The target was a HEPN domain-containing protein, with the sequence: MDWKNCIQKRIAKEIQVDPNLKKALLMASQKKKDTNRLIPLNDTTASTKICIIYDALREILEATAVIKGYKIYNNECYTSFLKEILKESSWGDQFDSIRIIRNDLNYYGKDITANEAKTILQRMEELEEKIKKKYL

The starting binder was an antibody Fv, numbered sequentially along each chain: VH: EVQLVESGGGLVQPGGSLRLSCAASGFTLSYYVIHWVRQAPGKGLEWVAYINTYEGDTSYADSVKGRFTISADTSKNTAYLQMNSLRAEDTAVYYCARGKVYGPLPYWGQGTLVTVSS VL: DIQMTQSPSSLSASVGDRVTITCRASQSVFIFLAWYQQKPGKAPKLLIYSASKLQSGVPSRFSGSRSGTDFTLTISSLQPEDFATYYCQQYFFSSDGYTFGQGTKVEIK

Backbone model:
């Protein structure tokens, strides 16, 4: 879904910049990362760890959107936000792949091994750090 | 409409060089990943290289490392494959394709034939 | 390098038959597996991505599935236009690049 449709369908909207919400989202994201470090990675925990780190990454994106004056209500619109508003098409593609993984784990009952999750978690962390460094 | 048009194929002697072009239309090259995929006559598909024009990253198959160079000129909306030290086993139809980072290849050109023969 | 092994190399089938093609990855690629159809003299056409998702405009008789490192393309009722060679391709989160299976030629009896 492109950014124009996100706005037209009210799945994203313009807001006043909110530095307090940005700060709260950064704190919430860090808490999820810290929680994830307490959970060992194995075939039982892999799916849960992906979901926790996905939510931490989404909160970093939400913080970035808020400081840019946007509120985003749908995960697909974070992809178009990255590609069209931030002009980060590669990071948008990376996030979209991560979103598909998270949806498959949550909505389609697909299972994931610790080895698969290790690689995916590493790529999620790399993307998060790049976004934080450049925009936050 | 997304289109990719390859050109620059032809007959070349072993040890020679060719430069292939992939002219893109209907999208801005700088926001996508461009791949080269080749197919020897009567054989299967072989991935050759990609360029991630956003981050400047390139990757090459082991069979072409050190001999082939992928590049892009965003002002011309065109990707290139510079092929040096060509060998008979490089004889193939060369396709360019557009994808995403960590994605399939939904858009392909028509291919250009490279023949390496003495 | 992640190697993709397809089987069979070729098969012959009649119109209306159920056709199954398999692809095995040498290591896990999770769901990052695509299937392509290629007709003689043409570029490959994307059929299936993310192991099981149907590309827009592709007939619903095509389907894909995953069991661990084993992937399957199924044509539920073979049509005359399905005579082609089929390739799997991995695109996992690896710096090793992309790899294709060697192909499966489907011939109509």
């Amino acid at each position: 879904m492109d950014w124009k449709n996100c706005i037209q369908k009210r799945i994203a909207k313009e807001i006043q910049v909110d530095p307090n919400l940005k700060k709260a989202l950064l704190m919430a994201s860090q808490k999820k990362k810290d929680t994830n470090r307490l959970i060992p990675l194995n075939d039982t925990t892999a799916s849960t760890k992906i979901c926790i780190i996905y939510d931490a990454l989404r909160e970093i994106l939400e913080a970035t959107a808020v400081i840019k004056g946007y509120k985003i209500y749908n995960n697909e619109c974070y992809t178009s936000f990255l590609k069209e508003i931030l002009k980060e098409s590669s990071w948008g593609d990376q996030f979209d792949s991560i979103r598909i993984i998270r949806n498959d784990l949550n909505y389609y009952g697909k299972d994931i091994t610790a080895n698969e999750a290790k690689t995916i978690l590493q790529r999620m962390e790399e993307l998060e750090e790049k976004i934080k460094k450049k925009y936050l | 409409e997304v289109q990719l048009v390859e050109s620059g194929g032809g007959l070349v002697q072993p040890g020679g060089s060719l430069r292939l072009s992939c002219a893109a239309s209907g999208f801005t090259l700088s926001y996508y990943v461009i791949h080269w995929v080749r197919q020897a006559p009567g054989k299967g598909l072989e991935w050759v290289a990609y360029i991630n024009t956003y981050e400047g990253d390139t990757s090459y198959a082991d069979s072409v490392k050190g001999r082939f160079t992928i590049s892009a000129d965003t002002s011309k909306n065109t990707a290139y494959l510079q092929m040096n030290s060509l060998r008979a086993e490089d004889t193939a139809v060369y396709y360019c394709a557009r994808g995403k980072v960590y994605g399939p290849l939904p858009y392909w050109g028509q291919g250009t034939l490279v023949t390496v023969s003495s | 390098d992640i190697q993709m092994t397809q089987s069979p190399s070729s098969l012959s089938a009649s119109v209306g038959d159920r056709v199954t093609i398999t692809c095995r990855a040498s290591q896990s690629v999770f769901i990052f597996l695509a299937w392509y159809q290629q007709k003689p003299g043409k570029a490959p056409k994307l059929l299936i991505y993310s192991a099981s998702k149907l590309q827009s405009g592709v007939p619903s008789r095509f389907s894909g599935s995953r069991s661990g490192t084993d992937f399957t393309l199924t044509i539920s009722s073979l049509q005359p236009e399905d005579f082609a060679t089929y390739y799997c391709q991995q695109y996992f989160f690896s710096s090793d690049g992309y790899t294709f299976g060697q192909g499966t030629k489907v011939e109509i009896k």

All structures and shifts in binding described here were computed, and none was measured.

The first trial introduced heavy-chain p.Tyr102Trp in CDR-H3, where the tyrosine had rested against target Gln94 and made a backbone hydrogen bond to Ser97. The change was predicted to tighten binding, and the variant became the baseline. Tryptophan kept the contact with Gln94 and reached target Ile98 and Arg123, suggesting that its larger ring covered this helical surface more fully.

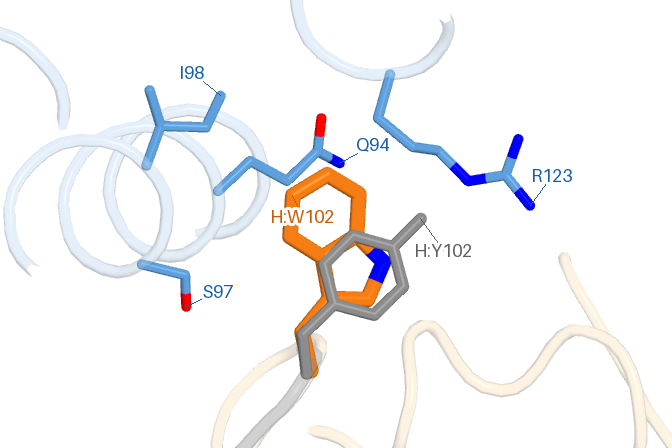
Heavy-chain p.Tyr102Trp, with the old side chain in gray, the new in orange, and target Gln94, Ser97, Ile98 and Arg123 in blue. Throughout, dashed lines are the polar contacts of just the one model drawn; the description keeps to bonds found in a majority of the models.

The second trial combined heavy-chain p.Trp102Phe with light-chain p.Ser94Leu in CDR-L3, replacing that tryptophan and a serine without a stable target contact. Predicted affinity fell far below the baseline. The complex could not be modelled reliably, so no contacts explained the loss.

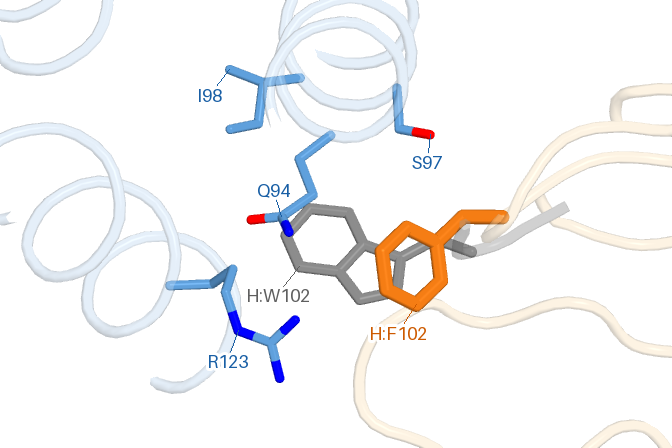
Heavy-chain p.Trp102Phe beside target Gln94, Ser97, Ile98 and Arg123.

The third trial paired heavy-chain p.Glu55Trp in CDR-H2 with heavy-chain p.Trp102Asp. The glutamate had hydrogen-bonded to target Ser90 and Gln94 and formed a salt bridge with Lys130. If tested, the variant would be expected to finish far behind the baseline. Trp55 lay against target Ser90 and Trp91, while Asp102 paired with Arg123. The new ion pair probably could not repay the loss of both the Lys130 bridge and the aromatic packing at position 102.

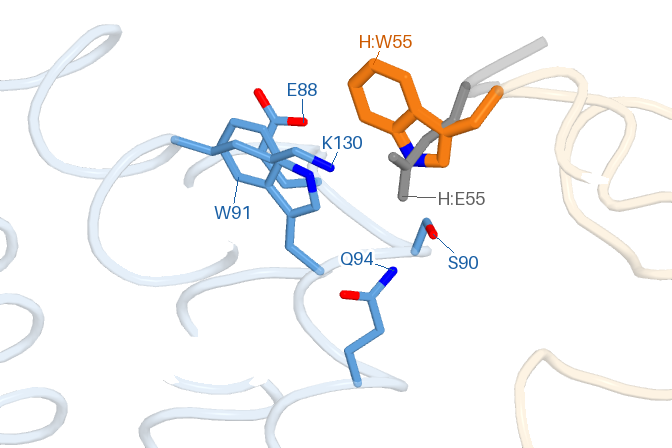
Heavy-chain p.Glu55Trp among target Ser90, Trp91, Gln94 and Lys130.

The fourth trial made heavy-chain p.Asp57Glu in CDR-H2 and light-chain p.Phe30Ser in CDR-L1. The aspartate had lacked a consistent partner, whereas the phenylalanine had touched target Ile101, Ile112 and Glu116. The modelled complex seemed more tightly bound, and both changes were carried forward. Glu57 formed a salt bridge with target Arg123, plausibly through its extra reach, and Ser30 hydrogen-bonded to target Asp104. Either could have supplied the gain.

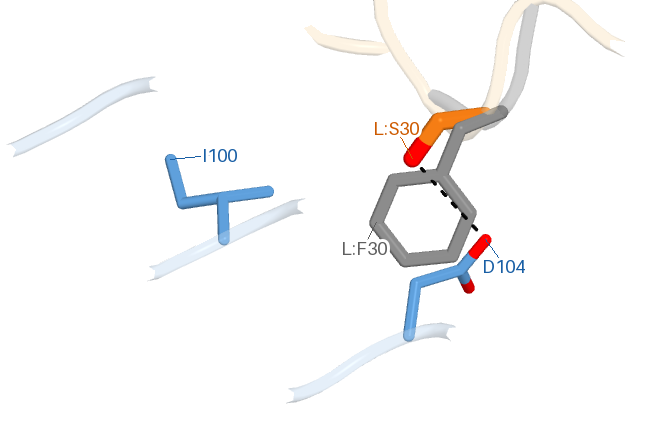
Light-chain p.Phe30Ser near target Ile100 and Asp104, with the old binder laid onto the new pose.

The fifth trial altered CDR-L1 with light-chain p.Ser28Lys and p.Ile31Leu. The serine had made a backbone hydrogen bond to target Glu116, and the isoleucine had contacted Ile100. Computed binding came out stronger, and both changes entered the baseline. Lys28 lay along target Tyr108, hydrogen-bonded to the Asp111 backbone and formed a salt bridge with Glu116, while Leu31 touched Ile100 and Asp104. A long, positive side chain appeared to suit this acidic patch, although its effect was not separated from the leucine's.

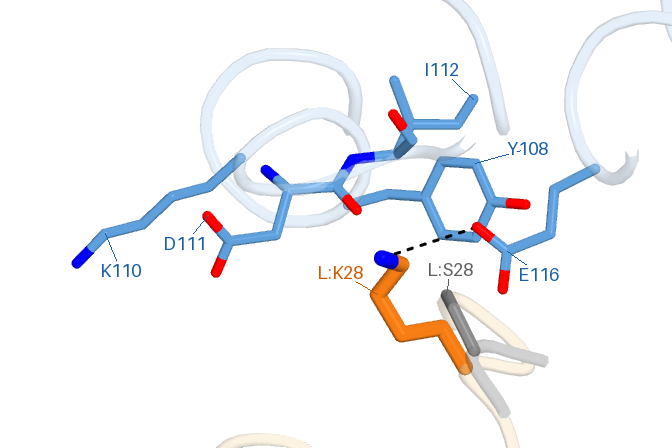
Light-chain p.Ser28Lys beside target Tyr108, Asp111 and Glu116.

The sixth trial joined heavy-chain p.Glu55Thr to light-chain p.Lys28Arg, replacing the new lysine and a glutamate that by then engaged target Ser90, Trp91, Gln94 and Lys130. What these changes produced was much weaker predicted binding. Arg28 formed salt bridges with target Asp111 and Glu116, but Thr55 only grazed Ser90. The lost polar network at position 55 was therefore the likelier cause.

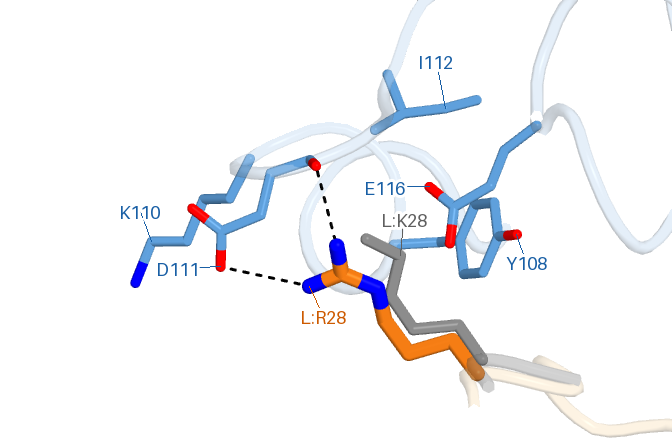
Light-chain p.Lys28Arg beside target Tyr108, Asp111 and Glu116.

The seventh trial introduced heavy-chain p.Tyr54Thr in CDR-H2 and light-chain p.Phe93Leu in CDR-L3. The tyrosine had hydrogen-bonded to target Glu88 and leaned on Ser90 and Trp91; the phenylalanine had sat among Ser97, Ile98, Ile101, Ile120 and Arg123. Predicted binding was probably indistinguishable from that of the baseline, which was retained. Thr54 touched only Ser90, while Leu93 contacted Ile101, Thr119, Ile120 and Arg123, with a backbone hydrogen bond to the last. Neither ring seemed essential, though opposing effects might have cancelled.

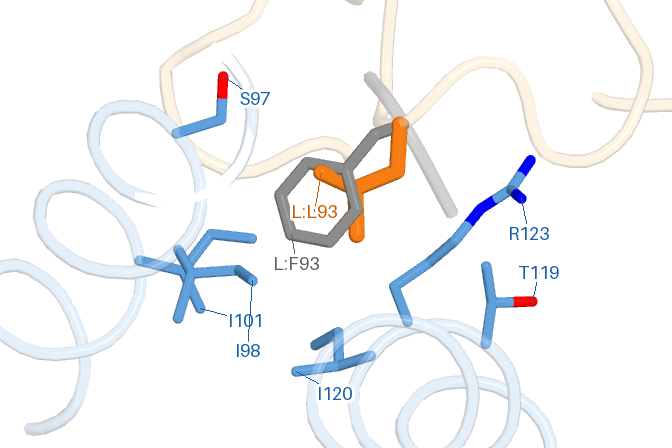
Light-chain p.Phe93Leu among target Ile98, Ile101, Thr119, Ile120 and Arg123.

The eighth trial made heavy-chain p.Tyr50Pro, at a CDR-H2 residue that had merely brushed target Arg123. Predicted affinity stayed about level, and the change was not kept. Proline made no lasting contact, and the bridge from heavy-chain Glu57 to Arg123 disappeared as the light chain gained contacts. That bridge was apparently either dispensable or compensated for.

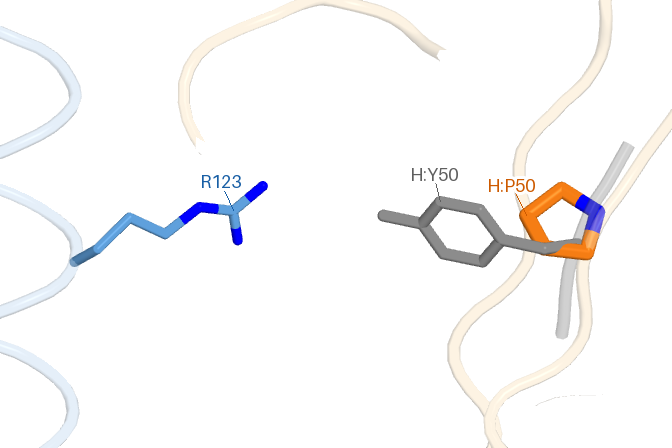
Heavy-chain p.Tyr50Pro near target Arg123.

The ninth trial examined light-chain p.Ser30Val, where serine had hydrogen-bonded to target Asp104 and touched Tyr108. In a test, this variant would be expected to trail the baseline. Valine pressed against Ile101 and Asp104 without the hydrogen bond. Because the change stood alone, it suggested that a small hydroxyl group suited the neighbouring carboxylate better than a branched hydrocarbon did.

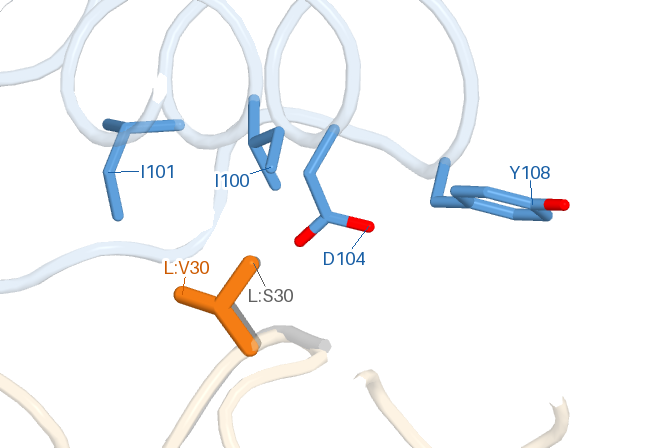
Light-chain p.Ser30Val beside target Ile101, Asp104 and Tyr108.

The tenth trial combined heavy-chain p.Lys100Leu in CDR-H3 with light-chain p.Phe32Tyr in CDR-L1. The lysine had contacted target Asp93 while lying near the similarly charged Lys83, and the phenylalanine had covered Ser97, Ile100 and Ile101. The complex seemed far more loosely bound in the prediction. No dependable structure emerged, leaving it uncertain whether removing a charge beside Asp93 or adding a hydroxyl near the isoleucines was responsible.

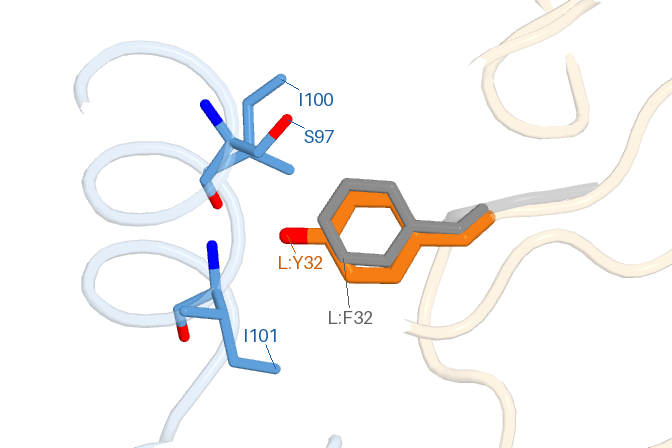
Light-chain p.Phe32Tyr near target Ser97, Ile100 and Ile101, with the variant laid onto the earlier design's pose.

The eleventh trial made heavy-chain p.Asn52Ser and p.Glu55Gln in CDR-H2. Both original residues had hydrogen-bonded to target Ser90, with the glutamate also engaging Trp91, Gln94 and Lys130. Computed binding came out much weaker than for the baseline. Ser52 scarcely reached Ser90, and Gln55 hydrogen-bonded to target Glu88 instead of its former partners. Since glutamine keeps glutamate's size without its charge, the missing Lys130 bridge was a plausible cause, as was the shortening at position 52.

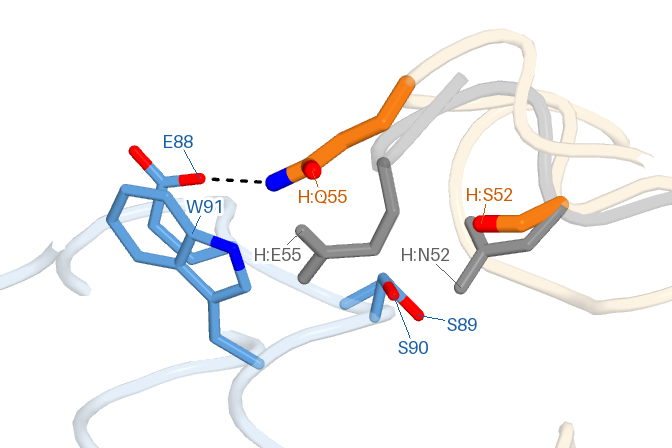
Heavy-chain p.Glu55Gln and p.Asn52Ser near target Glu88, Ser89, Ser90 and Trp91, with the old binder laid onto the new pose.

The twelfth trial paired heavy-chain p.Tyr31Trp in CDR-H1 with light-chain p.Ser30Arg. The tyrosine had met target Ser89 through packing and a backbone hydrogen bond, and the serine had engaged Asp104 and Tyr108. What the pair produced was a large loss of predicted binding. Trp31 kept the Ser89 contacts and added Lys87, while Arg30 formed salt bridges with Asp104, Asp111 and Glu116. These contacts did not readily explain the loss, although light-chain Lys28 switched from Glu116 to Asp111, hinting at competition between neighbouring positive charges.

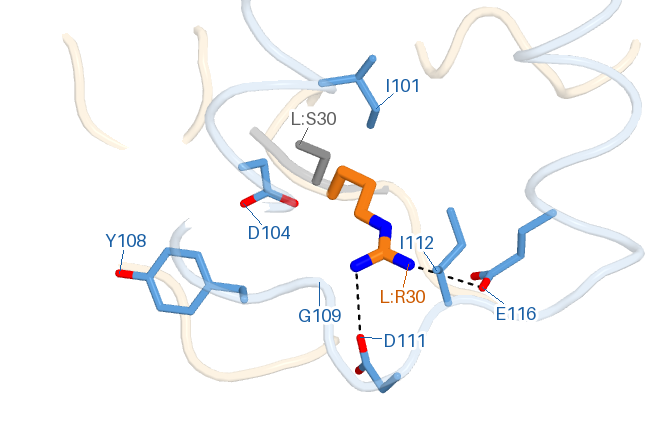
Light-chain p.Ser30Arg among target Ile101, Asp104, Asp111, Ile112 and Glu116.

The thirteenth trial introduced heavy-chain p.Val101Asn in CDR-H3 and light-chain p.Lys28Ala. The valine had nestled against target Ser90, Asp93 and Gln94, and the lysine had reached Tyr108, Asp111 and Glu116. The prediction marked the variant as probably looser than the baseline. Asn101 retained its hold on Asp93 and hydrogen-bonded to Gln94 but left Ser90, while Ala28 had no persistent contact. Truncating the lysine offered a reasonable explanation, though the asparagine may have contributed.

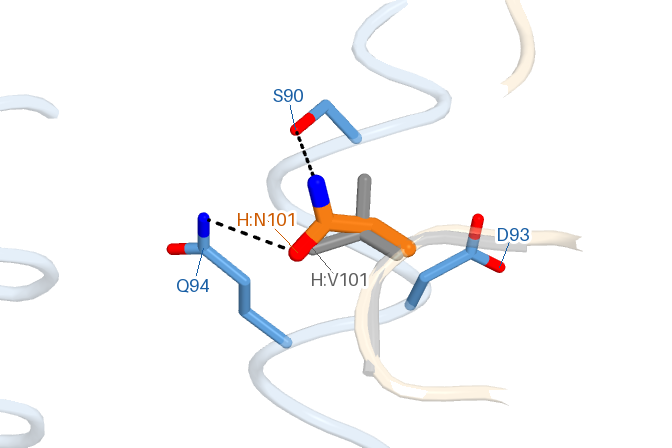
Heavy-chain p.Val101Asn beside target Ser90, Asp93 and Gln94.

The fourteenth trial combined heavy-chain p.Glu55Tyr with light-chain p.Lys28Met, at residues that had formed salt bridges with target Lys130 and Glu116, respectively. Predicted affinity dropped far below the baseline. Tyr55 still hydrogen-bonded to target Trp91 and Gln94, and Met28 touched Ile101 and Ile112 and made a backbone hydrogen bond to Glu116. These neutral contacts apparently could not replace the charge pairing.

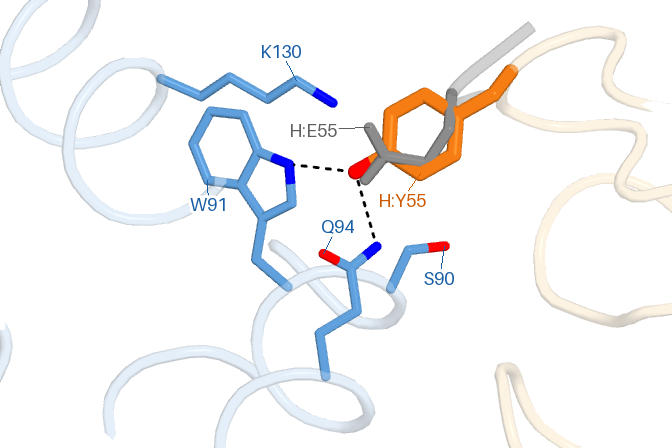
Heavy-chain p.Glu55Tyr among target Ser90, Trp91, Gln94 and Lys130.

The best design overall came from the fifth trial and was predicted to bind far more strongly than the starting Fv. It carried heavy-chain p.Asp57Glu and p.Tyr102Trp together with light-chain p.Ser28Lys, p.Phe30Ser and p.Ile31Leu.

Its sequence was: VH: EVQLVESGGGLVQPGGSLRLSCAASGFTLSYYVIHWVRQAPGKGLEWVAYINTYEGETSYADSVKGRFTISADTSKNTAYLQMNSLRAEDTAVYYCARGKVWGPLPYWGQGTLVTVSS VL: DIQMTQSPSSLSASVGDRVTITCRASQKVSLFLAWYQQKPGKAPKLLIYSASKLQSGVPSRFSGSRSGTDFTLTISSLQPEDFATYYCQQYFFSSDGYTFGQGTKVEIK

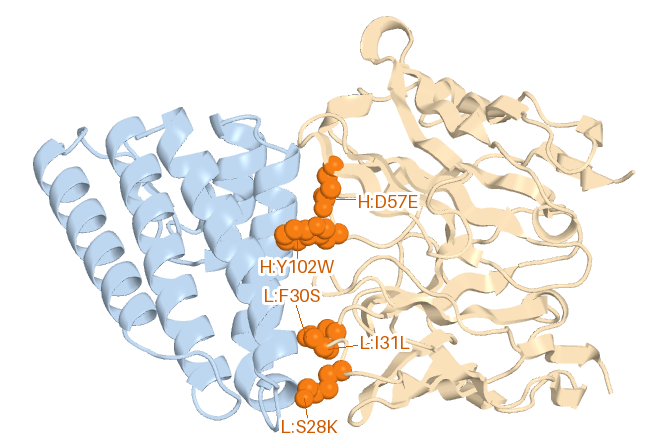
The whole final complex, with the target in pale blue, the binder in pale orange and side chains differing from the start as orange spheres.

Taken together, the predictions favoured a hydrophobic centre flanked by matched charges. At the centre, they preferred tryptophan at heavy-chain 102, against target Gln94, Ile98 and Arg123. Nonpolar light-chain residues at 31, 32, 92 and 93 covered target Ile100, Ile101 and Ile120, with leucine apparently tolerated at 93. On one flank, the predictions favoured glutamate at heavy-chain 55 facing target Lys130, alongside heavy-chain Asn52 and Val101 at target Ser90. On the other, they favoured a long, positive residue at light-chain 28 facing target Glu116, and a small hydrogen-bond donor at light-chain 30 facing Asp104.

The predictions argued against neutral replacements at heavy-chain 55 or light-chain 28, smaller residues at heavy-chain 102, hydrophobic or bulky ones at light-chain 30, and heavy-chain Leu100 combined with light-chain Tyr32. Among these preferences, only tryptophan over tyrosine at heavy-chain 102 and serine over valine at light-chain 30 rested on isolated changes; the rest were inferred from paired changes and modelled contacts.